# Editing a nanobody against the G domain of Era

The starting design is a nanobody that sits on a helix and neighbouring strand of its target, the G domain of the GTPase Era from Mycobacterium tuberculosis.

Target: HSGFVCLVGRPNTGKSTLTNALVGAKVAITSTRPQTTRHAIRGIVHSDDFQIILVDTPGLHRPRTLLGKRLNDLVRETYAAVDVIGLCIPADEAIGPGDRWIVEQLRSTGPANTTLVVIVTKIDKVPKEKVVAQLVAVSELVTNAAEIVPVSAMTGDRVDLLIDVLAAALPA

Starting nanobody: EVQLVESGGGLVQPGRSLTLSCAASGFTIEGRLMGWYRQAPGKQRELVAAIYEDMTNYADSVKGRFTISRDNAKNSIYLQMNSLRPEDTALYYCAASEGLRKFKYWGQGTQVTVSS

Predicted complex (target, then binder):
């Protein structure tokens, strides 16, 4: 299994911290070259059985322009660039309009070949009861998710599980 | 084939206790989000309690009175219901997610009636 993964979500959902934890969990190469395509490579998570190429996308959650058509183009560009989208939703914040907006864009414009994995981040920041409450809420919100994985990038909790889930979702 | 079979419902007086059981077959409950839902006549189905690994969550209306638990060896979950009230009268459903995705598998339900 080998392919491209990007992490998406509202600002401050732990995407960057999670990217670093994913890269640090396996032997990885952090890209330092300028973006030569639409998406810069942030790192490669690699083993004998799989290769996960983590890429940045344009700010899916943050439209810089005044046009809704441009937002739809950004969603399509994200789908075209990757095999798996990891949607980050933090456990320590209620699901809000920004999360719902991203979910709707992914549902309404997603190509059939791109897999959606929901990542419930920051589980170390809340009591266990809140983690379960968020897992239930996410499972009801994101009905097209192929998997939902709770993680803590800070403690490493379930990061290896997330790597396995992302790798399994990549094309052979 | 996947099955969830609830048991333990019945007619009980207010203030008393019941234990509901849900036995799963055709899959293991370990690693899944499991839950108890209830539906009273004329009302929408609501989550009562959920469990994932050693983590639990409860509806505000049952906190302190109900306890969800899991026994992986028996492939079962339980709902201990204490201090039952007439408002707890409902058809209680066991539910299991596919992985951690939306609750996909449902039991037939077991009736709990709390009446004097």
């Amino acid at each position: 299994h080998s392919g491209f993964v990007c992490l998406v979500g509202r600002p401050n959902t732990g995407k960057s911290t999670l990217t670093n934890a994913l890269v640090g969990a396996k032997v990885a190469i952090t890209s330092t070259r300028p973006q030569t395509t639409r998406h810069a490579i942030r790192g490669i998570v690699h083993s004998d059985d799989f290769q996960i190429i983590l890429v940045d996308t344009p700010g899916l959650h943050r439209p810089r322009t005044l046009l809704g058509k441009r937002l739809n183009d950004l969603v399509r560009e994200t789908y075209a660039a990757v095999d798996v989208i990891g949607l980050c939703i933090p456990a320590d914040e209620a699901i809000g309009p920004g999360d719902r907006w991203i979910v709707e864009q992914l549902r309404s414009t997603g190509p059939a070949n791109t897999t959606l994995v929901v990542i419930v981040t920051k589980i170390d920041k809340v009591p266990k009861e809140k983690v379960v409450a968020q897992l239930v809420a996410v499972s009801e919100l994101v009905t097209n998710a192929a998997e939902i994985v709770p993680v803590s990038a800070m403690t490493g909790d379930r990061v290896d599980l997330l790597i396995d889930v992302l790798a399994a979702a990549l094309p052979a | 084939e996947v099955q969830l079979v609830e048991s333990g419902g019945g007619l009980v007086q207010p203030g008393r206790s019941l234990t509901l059981s849900c036995a799963a077959s055709g899959f293991t409950i370990e690693g899944r989000l499991m839950g108890w839902y209830r539906q009273a006549p004329g009302k929408q189905r609501e989550l009562v309690a959920a469990i994932y690994e050693d983590m639990t969550n409860y509806a505000d209306s049952v906190k302190g009175r109900f306890t969800i638990s899991r026994d992986n060896a028996k492939n079962s979950i339980y709902l201990q219901m204490n201090s039952l009230r007439p408002e707890d009268t409902a058809l209680y459903y066991c539910a299991a997610s596919e992985g951690l995705r939306k609750f996909k598998y449902w039991g037939q339900g077991t009736q709990v009636t709390v009446s004097s």

Numbering is sequential along each chain, not by antibody convention. Binder Leu33, Leu47, Tyr52, Met55 and Leu100 cover a hydrophobic patch including target Val132, Leu135, Val136 and Pro150. Around it, binder Glu53, Asp54 and Lys63 form salt bridges with target Arg158, Lys128 and Glu129, respectively. All structures and binding effects here are computed, not measured.

## Candidate 1

Changing Gly31 to Asn, Asn57 to Asp and Tyr58 to Leu is predicted to be tolerated, without gain, so the start stays. Asp57 loses asparagine's hydrogen bond to the target Glu129 backbone, while positions 31 and 58 make no lasting contact. A new backbone bond between binder Lys102 and target Ser139 may compensate.

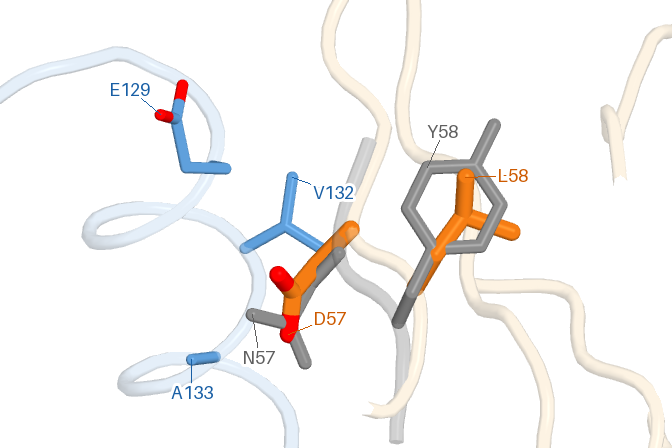
Asn57 to Asp and Tyr58 to Leu, with old side chains gray, new ones orange, and target Glu129, Val132 and Ala133 blue. Dashes in these pictures mark polar contacts in a single prediction; the description keeps to bonds found in a majority of the models.

## Candidate 2

Asp54 to Pro, Leu100 to His and Lys102 to Val are together predicted to be severely damaging. No reliable pose emerges, but removing the charge paired with target Lys128 and putting a polar ring on the hydrophobic patch are plausible causes.

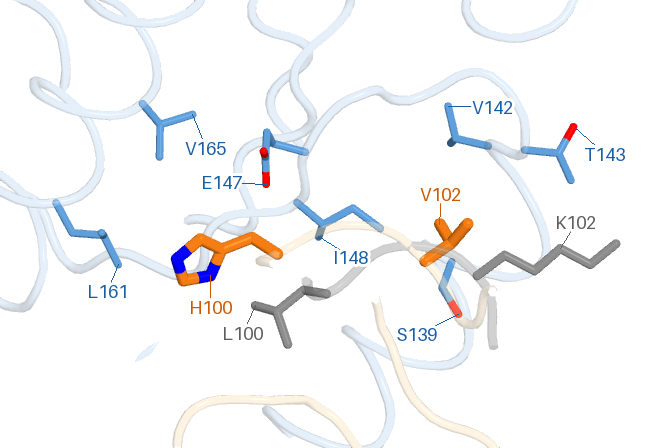
Leu100 to His and Lys102 to Val, near target Ser139, Thr143 and Ile148.

## Candidate 3

With Tyr52 to Asp, Glu53 to Asp and Leu100 to Trp, the predicted effect is again severely damaging. Tyr52 and Leu100 both covered target Leu135 and Pro150, which probably suit an aspartate poorly, though the new placement is too uncertain to tell.

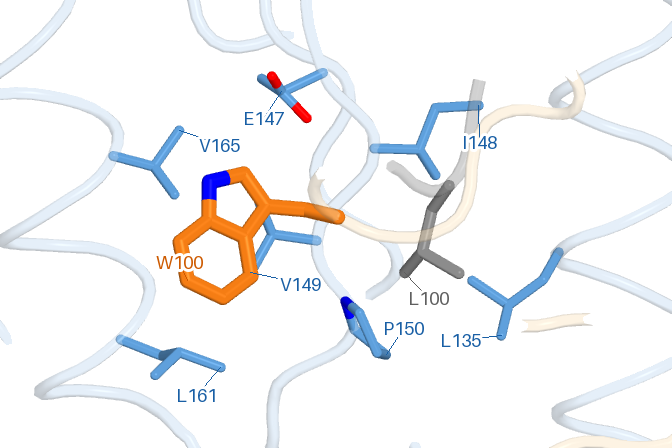
Leu100 to Trp, near target Leu135, Ile148 and Pro150.

## Candidate 4

Asn57 to Leu, Tyr58 to Glu and Lys102 to Ser are predicted to be advantageous, giving the best design so far. Leu57 keeps asparagine's packing without its hydrogen bond, and Glu58 only grazes target Glu129. Compact Ser102 hydrogen-bonds to the backbone of target Ser139, a residue lysine merely brushed. That may help, but no edit is isolated.

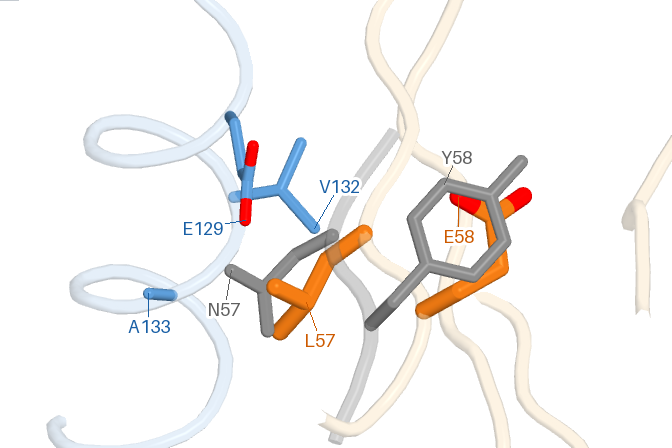
Asn57 to Leu and Tyr58 to Glu, beside target Glu129, Val132 and Ala133.

## Candidate 5

Combining Thr56 to Ser, Glu58 to Tyr and Ser102 to Arg is predicted to be damaging. Positions 56 and 58 stay marginal. Arg102 loses the bond to target Ser139, and binder Tyr37 its bond to target Glu140, suggesting a long cation fits less well here.

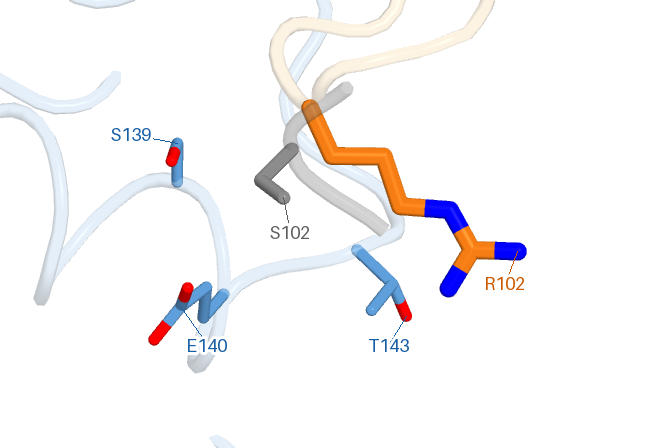
Ser102 to Arg, beside target Ser139, Glu140 and Thr143.

## Candidate 6

Glu98 to Phe, alone, is predicted to be advantageous and is carried forward. Neither residue touches the target consistently, so direct contacts do not explain the gain. Swapping a charge for an aromatic ring may reshape the binder's CDR3 loop.

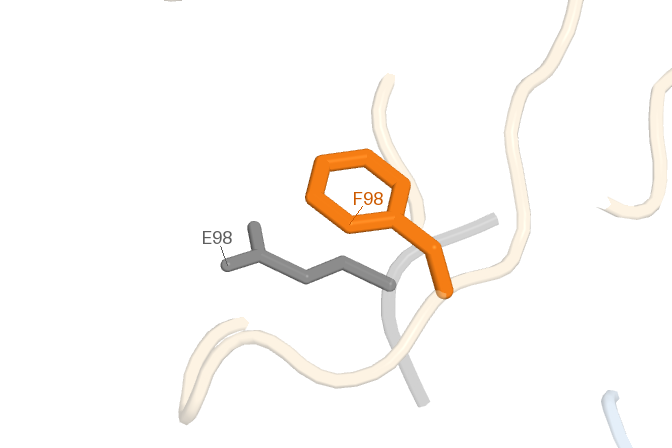
Glu98 to Phe, with no target residue near enough to draw.

## Candidate 7

The prediction for Arg32 to Lys, Glu53 to Tyr and Leu100 to Trp is damaging. Leu100 by now only skims target Ala145 and Ala146, and Trp100 gains backbone bonds to both. However, positions 32 and 53 lose salt bridges to target Glu147 and Arg158, which may cost more, even with binder Asp54 picking up Arg158.

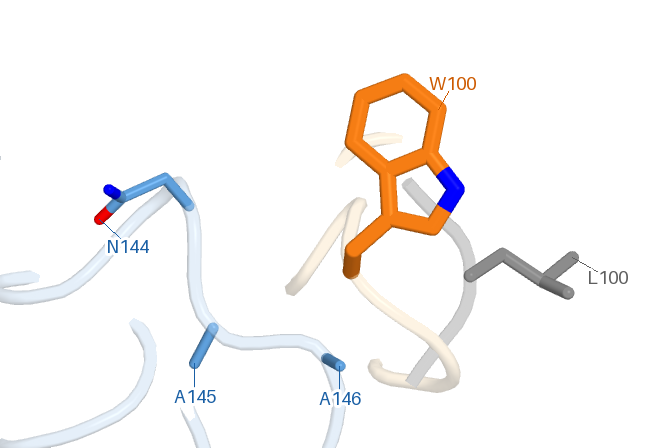
Leu100 to Trp, beside target Asn144, Ala145 and Ala146.

## Candidate 8

Glu53 to Trp, Leu100 to Ala and Arg101 to Leu are predicted to be damaging. Ala100 bonds to the target Ala146 backbone and Leu101 reaches target Ile148, but neutral Trp53 cannot keep the salt bridge to target Arg158, a possible cause.

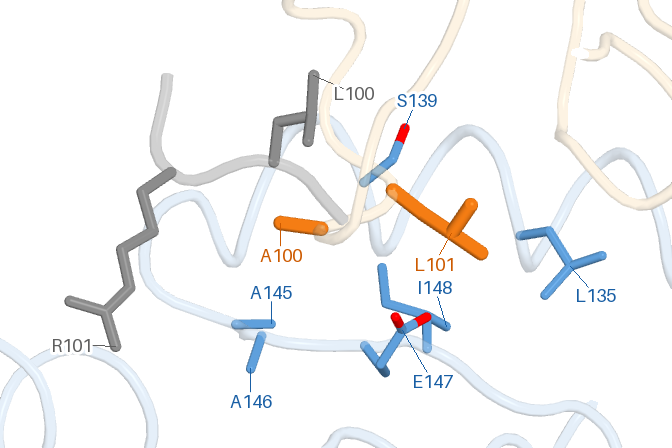
Leu100 to Ala and Arg101 to Leu near target Ser139, Ala146 and Ile148, with the old binder overlaid on the new pose.

## Candidate 9

Taken together, Gly31 to Asn, Glu53 to Leu and Glu58 to Tyr are predicted to be damaging. Asn31 gains contact with target Leu161, while Leu53 rests against target Arg158 without pairing its charge. Binder Lys63 also loses its bridge to target Glu129, so added packing seems not to repay the lost charge pairs.

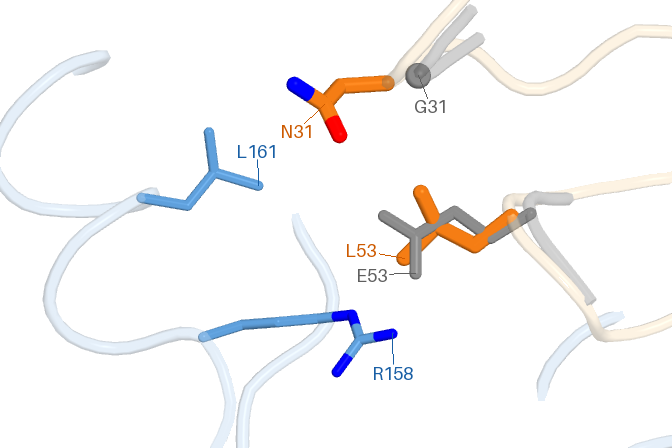
Glu53 to Leu and Gly31 to Asn, beside target Arg158 and Leu161.

## Candidate 10

Leu33 to Val, Thr56 to His and Gly99 to Thr also have a damaging predicted effect. Shorter Val33 keeps target Leu135 but loses Val136, which binder Leu47 also leaves, probably exposing hydrophobic surface. His56 stays peripheral, and Thr99 loses glycine's light contact with target Ala145 and Ala146.

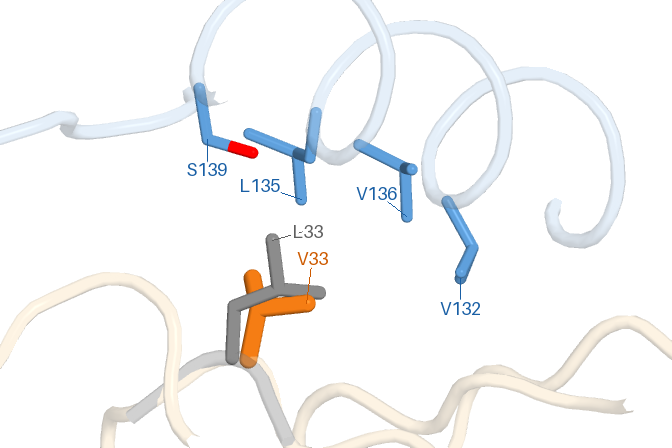
Leu33 to Val, near target Val132, Leu135, Val136 and Ser139.

## Candidate 11

Making Gly31 to Asp, Leu57 to Asn and Phe98 to Glu is predicted to be damaging. Asn57 regains its bond to target Glu129, binder Lys63 loses its bridge there, and Asp31 stays off the target. Position 98 is the natural suspect, since this reverses an isolated gain.

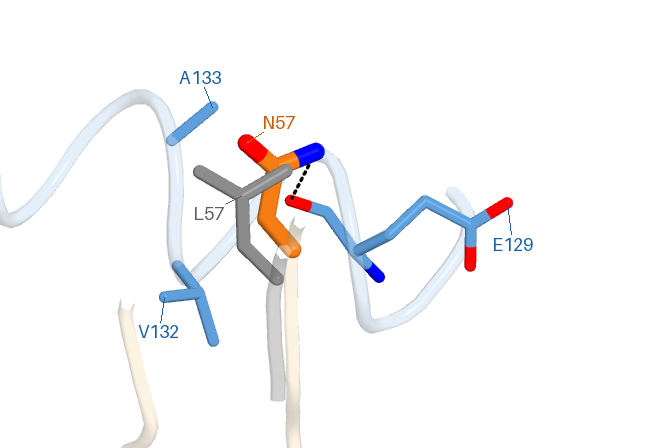
Leu57 to Asn, beside target Glu129, Val132 and Ala133.

## Candidate 12

By itself, Arg101 to Tyr is predicted to be severely damaging. Neither side chain holds a target contact, so the contacts leave this unexplained. An effect on loop shape or overall charge is possible.

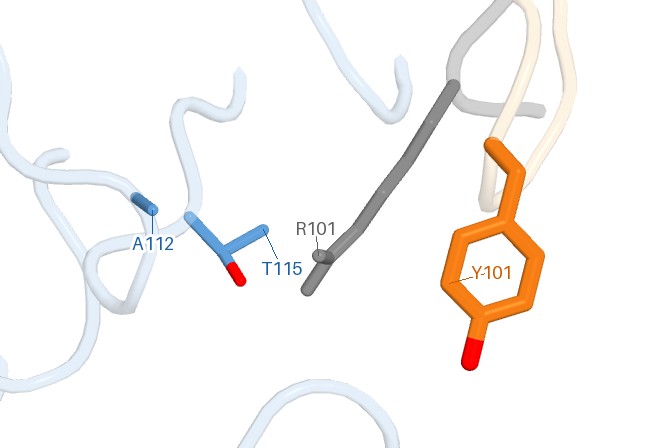
Arg101 to Tyr, with target Ala112 and Thr115.

## Candidate 13

Gly31 to Asn, Leu57 to Asn and Phe103 to Asn are predicted to be advantageous, and this becomes the best design so far. Asn31 and Asn103 reach target Leu161 and Thr143 from previously unengaged positions, while Asn57 stays on target Glu129 and Val132. Binder Tyr52 now lies against target Arg158 as Glu53's bridge disappears, so that bridge appears dispensable. The edits share the credit.

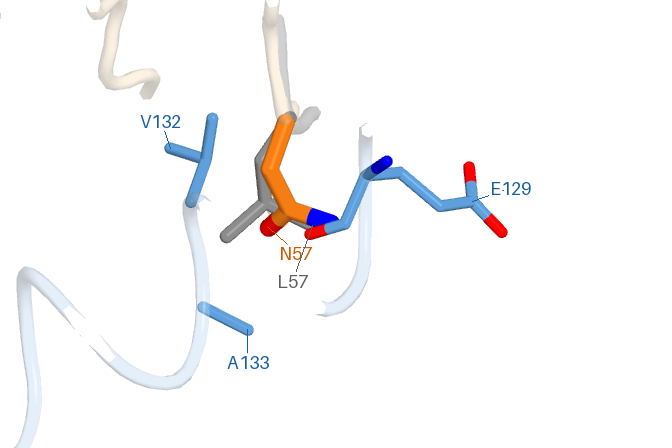
Leu57 to Asn, with target Glu129, Val132 and Ala133.

## Candidate 14

For Asn31 to Trp, Glu53 to Tyr and Lys104 to Gln, the predicted result is damaging. Trp31 loses target Leu161, Gln104 loses the hydrogen bond to target Ser139, and binder Tyr52 leaves target Arg158. Any of these could contribute.

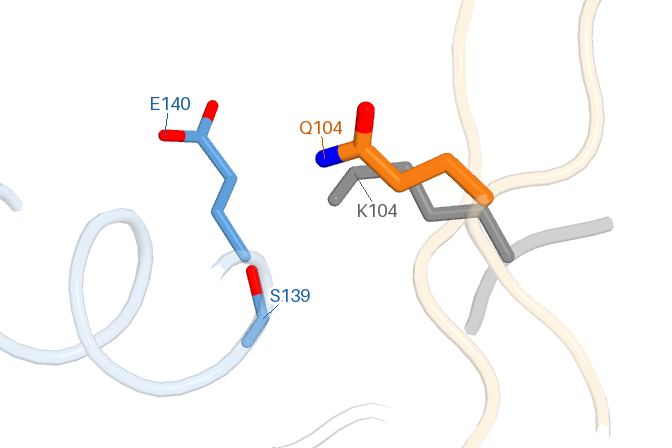
Lys104 to Gln, beside target Ser139 and Glu140.

## Candidate 15

Ser102 to Glu is predicted to be tolerated, an even trade that is not kept. Glu102 makes a backbone bond with target Thr143, which serine only brushed, perhaps offsetting one lost between binder Gly99 and target Ala146.

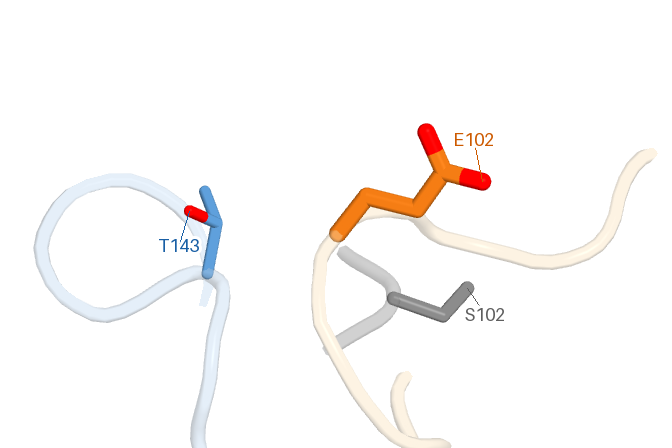
Ser102 to Glu, beside target Thr143.

## Candidate 16

Phe98 to Lys, Arg101 to Gln and Lys104 to Arg are predicted to be tolerated, leaving the best design so far unchanged. Positions 98 and 101 remain marginal contacts. Arg104 keeps the bond to target Ser139 and adds a bridge to Glu140, possibly balancing binder Arg32's lost bridge to target Glu147.

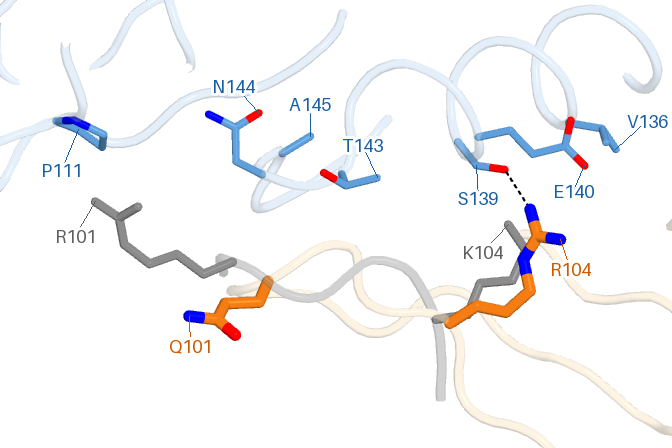
Lys104 to Arg and Arg101 to Gln, near target Ser139, Glu140, Thr143 and Ala145.

## What this target wants

Candidate 13 is the overall best, predicted to be far better than the start. It carries Asn31, Glu58, Phe98, Ser102 and Asn103, with position 57 back at asparagine.

Final nanobody: EVQLVESGGGLVQPGRSLTLSCAASGFTIENRLMGWYRQAPGKQRELVAAIYEDMTNEADSVKGRFTISRDNAKNSIYLQMNSLRPEDTALYYCAASFGLRSNKYWGQGTQVTVSS

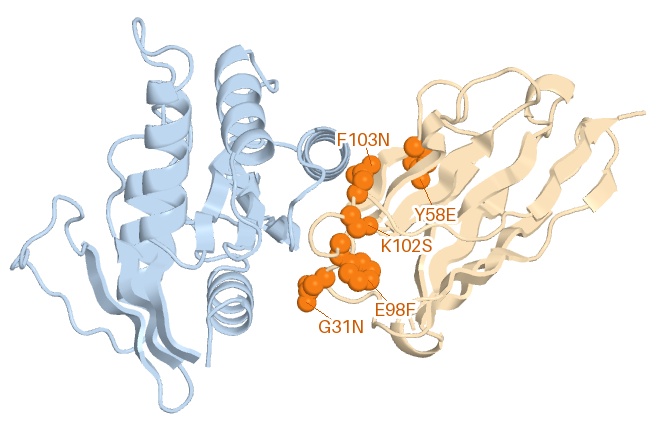
The final complex, with the target pale blue, the binder pale orange and side chains that differ from the start as orange spheres.

The predictions favor hydrophobic side chains at binder positions 33, 47, 52 and 55, covering target Val131, Leu135, Val136 and Pro150. Complementary charges ring this patch: binder Arg32, Asp54 and Lys63 meet target Glu147, Lys128 and Glu129. Binder Asn31, Asn57 and Asn103 supply compact polar contacts, Gly99 bonds to the target backbone, and lysine or arginine at 104 reaches target Ser139.

On the binder, the clearest predicted liabilities are glutamate at 98 and tyrosine at 101, although neither holds a target contact. Shortening Leu33 or replacing Tyr52, Glu53, Asp54 or Leu100 also looks unfavorable, but that evidence comes only from combined edits.